Q: What is the target, and where does the binder sit on it?

A: It is a bacterial protein of the esterase/lipase family, possibly one domain of it. The binder, a nanobody, sits against short helices and neighbouring loops and strands. All structures here are modelled and all binding effects predicted, not measured.

Q: The target sequence is: MSERKPTVVLVHGAFADSSSWNGVVEKLQSHEYPVVAAGNPLRTLTTDAEYVRQFVASIGGPVVLVGHSYGGSVISNAAKGLRNVKALVFVAAFLPDEGESAITLSAKFPGSTLGEALRPVPVTLPDGGQVTDLYIDRARFHDQFAADVAEETTSVLAATQRPVTDAALGEGASAPAWKKARCTPGTCHTSARRSVLGA

The starting nanobody is: QVQLVESGGGLVQAGGSLRLSCAASGRTEGPLAMGWFRQAPGKEREFVAVVVTVNGNTDYAHSVKGRFTISRDNAKNTVYLQMNSLKPEDTAVYYCAVPNFLFRPGGLSYWGQGTQVTVSS

A model of the two together, with the target as the first chain:
């Protein structure tokens, strides 16, 4: 019998939803990998990571956990204490050390125009906290977020984007799992790079 | 229009301290983060420190970590940089800045005019 393939769990970043993974899902399915494009609430780093951690914990077999952009911060925090995660894969993602956040890492490189494209919306979190949801202006979505994607496709992605809060982007990472790399033989290896570009 | 005004620069002996201030005016809402950058003669402007508005999270350049402390007063829309154990290598023009990506709609990256810090040996 074939050795069981790990489940690939894909975690989207800010300004996206699970459908941003559609091409990756098709490719993985064509190679017979079990794959899930998980939801990511984009509310706070702590609660987003816990949401993903609980989902991954429910998977009975080995998992490869993949994060894009802010989703890298989420999977790094979520992997803490999980025994079934074989690898962390970071795709154009933040690799925050303890206390670093998407905002603090991005602030080091002041040349971006993304801030001009953001549309703020005031929000009250379930715990009563006051935060600001951040959307990318639909007219600027293609050139600011998805420049290498056809405009028809990015028009749909812009309309379906999920906002991220300033609290989530500003929350410092806890003890990140990517630094505690090694799993026992036959389980996982962390394949991560620290201080990868702020996208 | 937002205007950033730095103050507190000057001449100080090595090992000494200075406190820089940056006041923001012209807006009722504060930025998502504020930071300090510096530029020494003949060098490119480099990151020094940042503070996140919503939760006070901070980060620092390695060269100043443990010696410099960034803080802010939300009520005054003012950010501070406490610089201790100053070295001649800290000599630069210090700029207050609001990183562009964190602005509310219609905002631009804002830089102050800069304040000179000179550390004598």
């Amino acid at each position: 019998m074939s050795e069981r393939k790990p489940t690939v769990v894909l975690v989207h970043g800010a300004f996206a939803d699970s459908s941003s993974w559609n091409g990756v899902v098709e490719k993985l399915q064509s190679h017979e990998y079990p794959v899930v494009a998980a939801g990511n609430p984009l509310r706070t780093l702590t609660t987003d990571a816990e949401y993903v951690r609980q989902f991954v914990a429910s998977i009975g077999g080995p998992v490869v956990l993949v994060g894009h952009s802010y989703g890298g911060s989420v999977i790094s925090n979520a992997a803490k204490g999980l025994r079934n995660v074989k690898a962390l894969v970071f795709v154009a993602a933040f690799l925050p050390d303890e206390g670093e956040s998407a905002i603090t890492l991005s602030a080091k490189f002041p040349g971006s125009t993304l801030g001009e494209a953001l549309r703020p919306v005031p929000v009250t979190l379930p715990d009563g906290g006051q935060v600001t949801d951040l959307y990318i202006d639909r007219a600027r979505f293609h050139d600011q977020f998805a420049a290498d994607v056809a405009e028809e496709t990015t028009s749909v992605l812009a309309a379906t984007q999920r906002p991220v809060t300033d609290a989530a982007l500003g929350e410092g990472a806890s003890a990140p799992a990517w630094k505690k790399a090694r799993c026992t033989p036959g389980t996982c290896h962390t394949s991560a790079r620290r201080s990868v570009l702020g996208a | 229009q937002v205007q950033l005004v730095e103050s507190g620069g000057g001449l100080v002996q090595a090992g000494g301290s200075l406190r820089l201030s940056c006041a923001a005016s012209g807006r009722t809402e504060g930025p998502l983060a504020m930071g300090w950058f510096r530029q020494a003669p003949g060098k490119e402007r480099e990151f020094v420190a940042v503070v996140v508005t919503v939760n006070g999270n901070t980060d620092y350049a390695h060269s100043v970590k443990g010696r410099f402390t960034i803080s802010r007063d939300n009520a005054k829309n003012t950010v501070y940089l406490q610089m201790n154990s100053l070295k001649p290598e800290d000599t630069a023009v210090y700029y207050c800045a609001v990183p562009n990506f964190l602005f509310r709609p219609g905002g631009l990256s804002y830089w102050g005019q800069g304040t000179q810090v000179t550390v004598s040996s």

Numbering is sequential along each chain, not by an antibody scheme. What touches what?

A: The binder's CDR2 loop runs along target I103, T104, A107 and K108 and reaches D166 and G170. Its CDR3 meets target I103, S106 and A107, its CDR1 touches target L134, and framework F37 and F47 rest on target P110 and K108.

Q: Do the binder mutations V52->I, D59->Y, L102->R and G107->P together weaken or strengthen its grip?

A: They greatly weaken the predicted grip, and no reliable pose emerges. In CDR2, V52 lies against target I103, and D59 forms a salt bridge with target K108. In CDR3, L102 and G107 only graze the target. Crowding or a stiffened loop could be responsible, but the mutations cannot be separated.

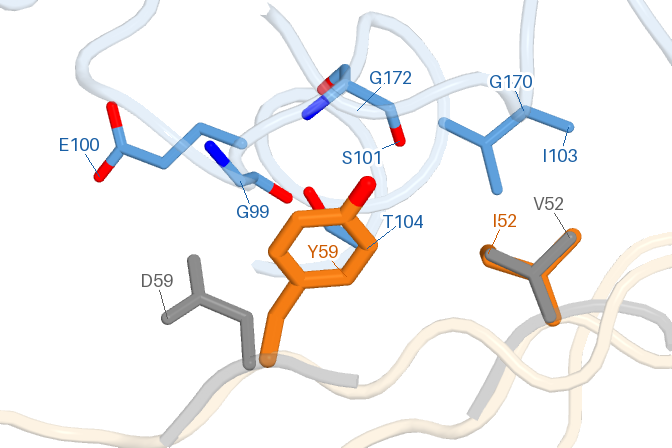
D59->Y and V52->I overlaid on the earlier pose near target E100, I103 and T104, with old side chains gray, new ones orange and target residues blue. These views use one predicted model apiece and draw its polar contacts as dashes; some don't hold up in repeat predictions, and the text doesn't count them.

Q: Explain what V50->M, D59->Q, F101->N and P105->I do to the starting design.

A: They impair predicted binding and leave the pose uncertain. P105 has no steady contact, but CDR2's V50 sits on target T104 and A107, and CDR3's F101 on target I103 and S106. Losing that ring and the D59 salt bridge while lengthening residue 50 may be too much at once.

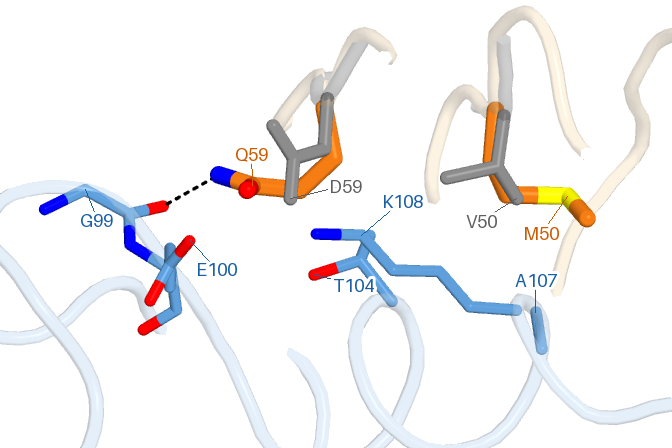
D59->Q and V50->M beside target T104, A107 and K108.

Q: Do N55->T, P99->L and L108->H leave binding unchanged?

A: No, predicted binding goes up, and this becomes the best design so far. In CDR2, T55 keeps asparagine's hydrogen bond to the target G170 backbone and adds packing on target A167 and G170, plausibly through its methyl group. In CDR3, L99 touches target A107 as proline did, while residue 108 stays free. Binder V52 now reaches target G170 and binder F101 reaches target P120 and L134, though binder N57 loses its bond to G170. The credit is shared.

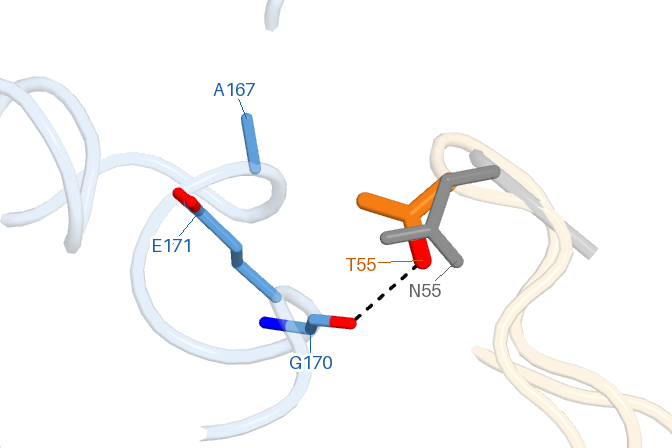
N55->T beside target A167, G170 and E171.

Q: Characterise the effect of V52->R and T55->R on that design.

A: Strongly unfavourable in the prediction, with no dependable pose. Both small residues fit against target G170, with V52 also on target I103. Long, charged arginines probably cannot fit so close to the target's backbone.

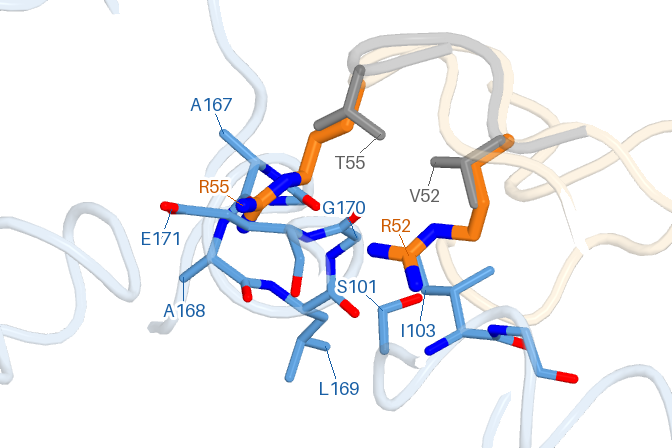
V52->R and T55->R overlaid on the earlier pose near target I103, A167 and G170.

Q: Is the variant with F101->Y and F103->Q a weaker or stronger partner?

A: Apparently neither, by prediction, so it is not kept. Y101 still rests on target P120 and L134 but loses phenylalanine's contacts with G115 and L118, including a backbone hydrogen bond. Q103 gives up CDR3 packing on target L114, G115 and E116. New contacts from binder L32, L102 and W111 may compensate.

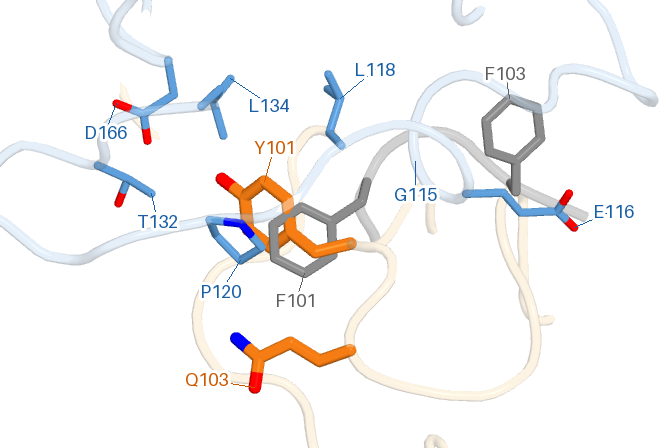
F101->Y and F103->Q with target G115, E116, P120 and L134.

Q: Imagine the best design so far with V50->T, D59->L, G107->K and S109->M. How would its affinity compare?

A: Its predicted affinity is higher, and all four are carried forward. T50, shaped like valine, stays on target T104 and A107. L59 gives up the salt bridge but still lies on target T104 and K108, and removing the acid may relieve repulsion from target E100. In CDR3, M109 adds nonpolar contact with target A107 and P110 where serine had none, while K107 merely brushes target E116. Binder H108 gains a hydrogen bond to the target S112 backbone. No single mutation can claim the gain.

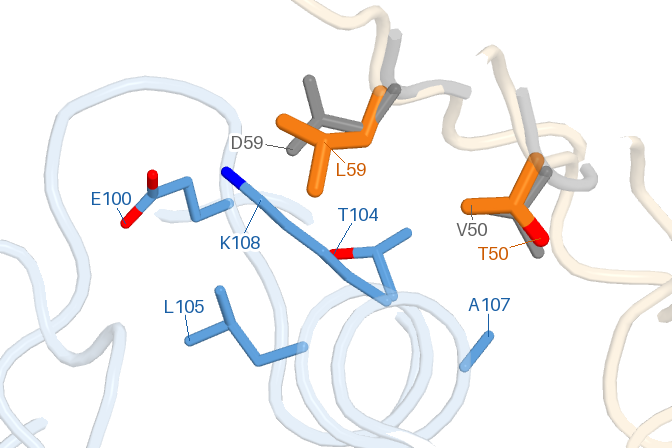
D59->L and V50->T beside target E100, T104, A107 and K108.

Q: Do V54->I, P105->L and G106->D weaken or strengthen the grip?

A: Neither: the predicted grip is essentially unchanged, and they are dropped. I54 extends CDR2's contact from target D166 to A167. In CDR3, L105 loosens proline's contact with target R140, and D106 loses glycine's backbone hydrogen bond to target E116. Gains and losses may cancel.

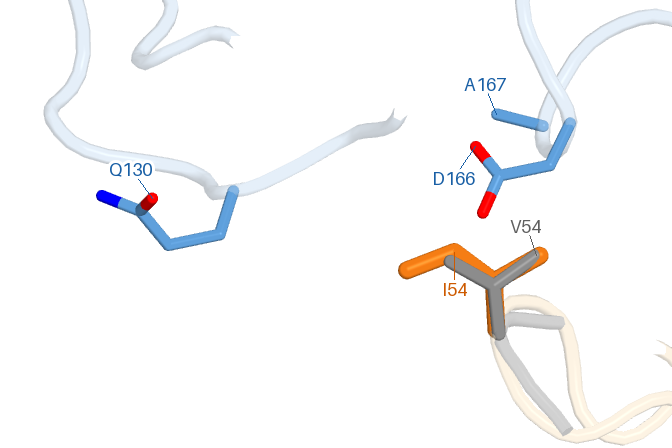
V54->I beside target Q130, D166 and A167.

Q: Explain what V52->L, V54->L, L99->R and L102->D do.

A: They severely impair predicted binding, and no convincing pose remains. Binder L99 covers target S106 and A107, where an arginine's charge would probably be poorly accommodated. The leucines also reshape CDR2 against target I103, G170 and D166. Binder L102 has little contact to lose.

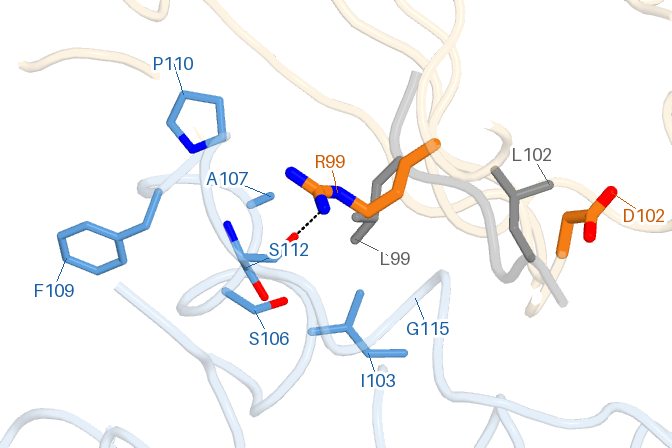
L99->R and L102->D near target S106, A107 and G115.

Q: Do F103->S and K107->L leave binding unchanged?

A: No, predicted binding rises greatly, making this the best design so far. Where lysine only brushed target E116, L107 settles on target G115 and forms a backbone-to-backbone hydrogen bond with it. S103 gives up the ring's contacts, by now with target R119 and D137, and binder H108 lets go of target S112 and G115. The pair may let CDR3 seat better, though the contacts hardly explain so large a gain.

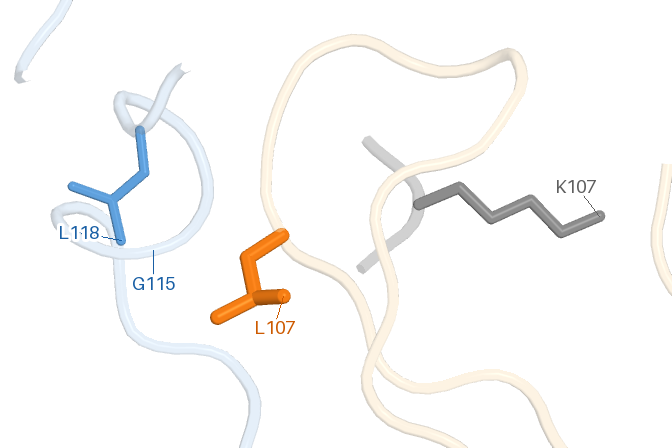
K107->L beside target G115 and L118, with the old binder overlaid on the new pose.

Q: Characterise the effect of V52->I, V54->A and L107->R on that design.

A: Very unfavourable: predicted binding suffers and the pose becomes unreliable. Isoleucine adds bulk against target I103 and G170, alanine offers less to target D166 and A167, and arginine replaces the leucine on target G115. Every variant enlarging binder V52 has fared badly, suggesting a tight space, though other mutations always came along.

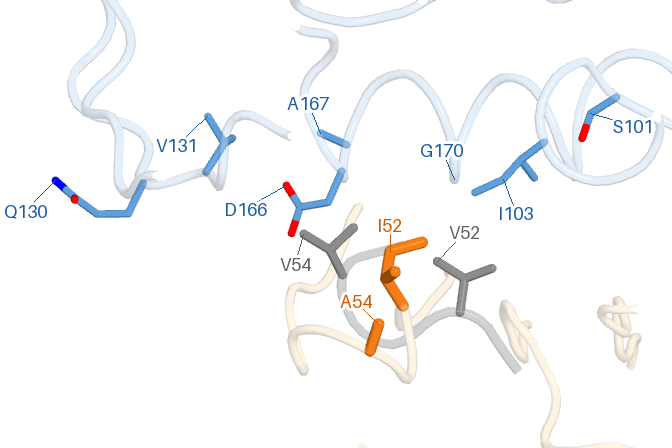
V52->I and V54->A near target I103, D166, A167 and G170.

Q: Is the variant with E29->L, N57->R and L99->Y a weaker or stronger partner?

A: Much weaker, it appears from the prediction, and it binds in a different pose. N57 hydrogen-bonds to target S101 and the G99 backbone, whereas R57 bonds to the target Q130 backbone and forms a salt bridge with D166. Y99 leaves target S106 and A107, and CDR1's L29 only skims the surface. An attractive new salt bridge does not ensure a better interface.

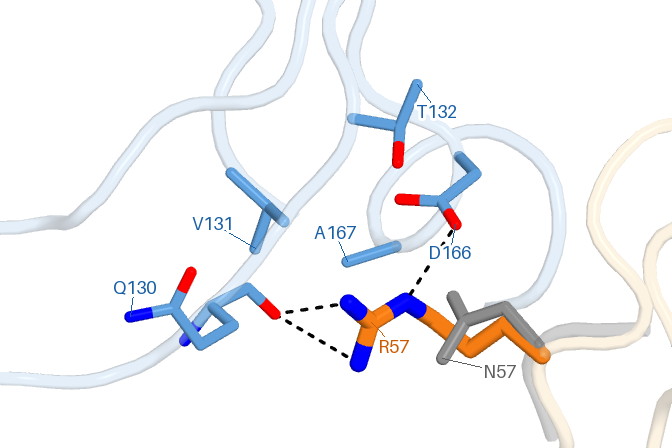
N57->R near target Q130, V131 and D166, with the old binder overlaid on the new pose.

Q: Imagine the best design so far with only A33->Y and T50->S. How would its affinity compare?

A: Its expected affinity is far lower, with no trustworthy pose. CDR1's A33 lies just within reach of target I103 and A107, probably leaving no room for a ring. Serine also lacks the methyl group that T50 can offer target T104 and A107.

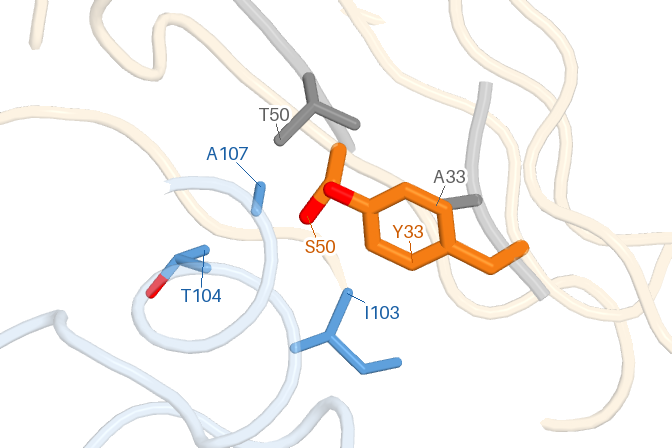
A33->Y and T50->S beside target I103, T104 and A107.

Q: Do L32->I, T55->A, T58->V and L107->F weaken or strengthen the grip?

A: They weaken it sharply in the prediction, and the pose is unresolved. Binder L32 rests on target I103, T55 bonds to target G170, T58 lightly touches target G99 and T104, and L107 lies on target G115. Removing two hydroxyls while reshaping two nonpolar contacts leaves several possible causes.

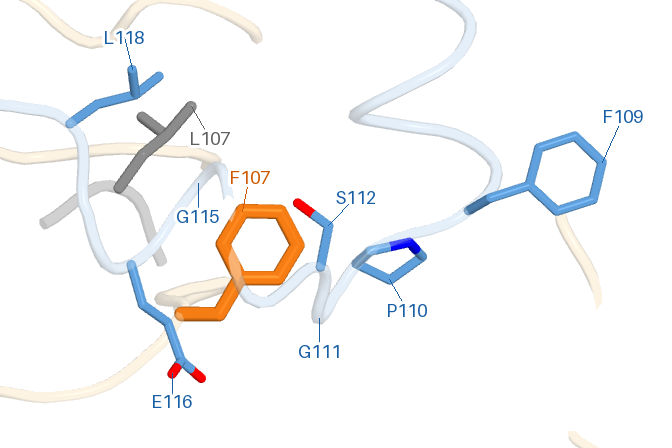
L107->F overlaid on the earlier pose near target G115, E116 and L118.

Q: Explain what E29->D, L32->F and G106->S do.

A: They markedly impair predicted binding. Binder residue 29 stays out of contact. F32 leaves target I103, leucine's partner, for T132, L134 and D166. S106 presses on target E116, which glycine only grazed, and binder H108 loses its contact there. Uncovering the nonpolar I103 may be part of the cost.

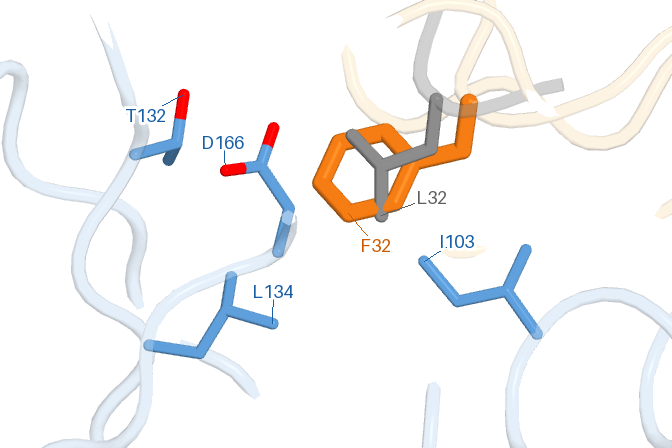
L32->F among target I103, T132, L134 and D166.

Q: Do A33->T and T58->S leave binding unchanged?

A: No, predicted binding drops steeply, and no credible pose is found. Both original residues touch only lightly, A33 at target I103 and A107, T58 at target G99 and T104, so the contacts explain little. As with tyrosine, residue 33 may lack room to grow.

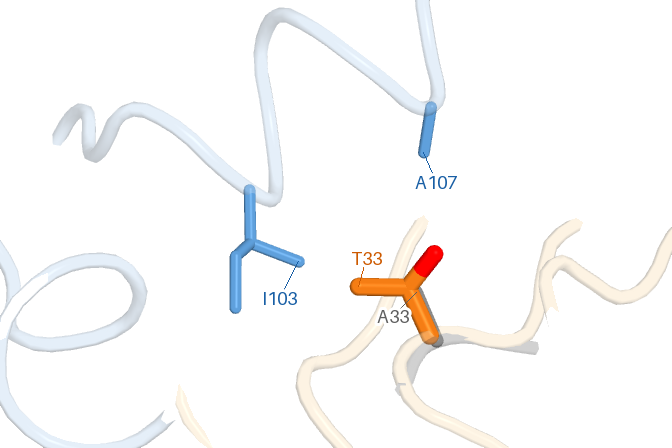
A33->T overlaid on the earlier pose beside target I103 and A107.

Q: Characterise the effect of L32->I, T55->L, P105->Y and G106->R.

A: Highly unfavourable in the prediction, and the pose shifts. L55 still touches target A167 but has no hydroxyl, and the bond to target G170 disappears. I32 moves from target I103 to T132 and D166, while Y105 and R106 remain marginal contacts. Binder F37 and F47 slip off target K108, and binder T50 off target T104. Losing the anchors at 32 and 55 may let the binder slide.

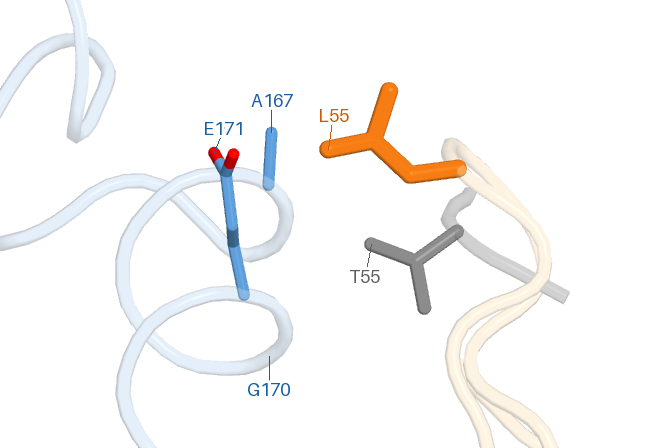
T55->L beside target A167, G170 and E171.

Q: Which design is best overall?

A: The one that gained F103->S and K107->L, which also carries V50->T, N55->T, D59->L, P99->L, L108->H and S109->M. It is predicted to bind far better than the start, with a confidently modelled interface.

Its sequence is: QVQLVESGGGLVQAGGSLRLSCAASGRTEGPLAMGWFRQAPGKEREFVATVVTVTGNTLYAHSVKGRFTISRDNAKNTVYLQMNSLKPEDTAVYYCAVLNFLSRPGLHMYWGQGTQVTVSS

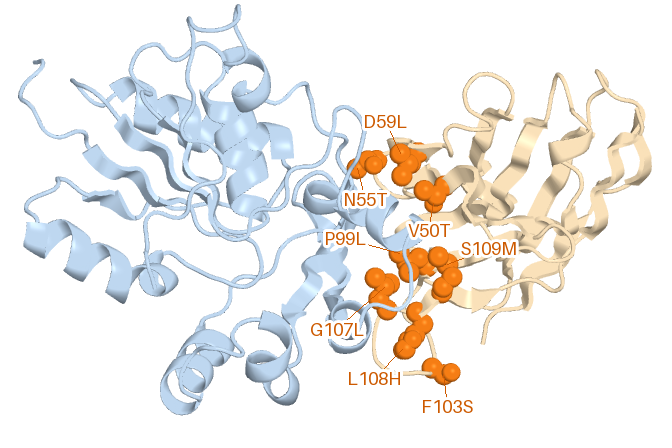
The final complex, with the target pale blue, the binder pale orange and side chains that differ from the start as orange spheres.

Q: What does this target want from a binder?

A: The predictions favour close, mostly nonpolar cover of the target's I103 to P110 stretch, supplied by binder L32, T50, V52, L59, L99 and M109 with framework F37 and F47. Around target D166, A167 and G170, they favour compact branched side chains: valine or isoleucine at binder 54 and a hydrogen-bonding threonine at 55. Binder N57 supplies polar bonds to target G99 and S101. In CDR3, an aromatic ring at 101 suits target P120 and L134, leucine at 107 suits target G115, and 103 needs no ring.

They disfavour enlarging binder A33 or V52, replacing L32, T55 or T58, and putting arginine into close-fitting positions. Since the mutations always came in groups, these preferences are inferences from combinations.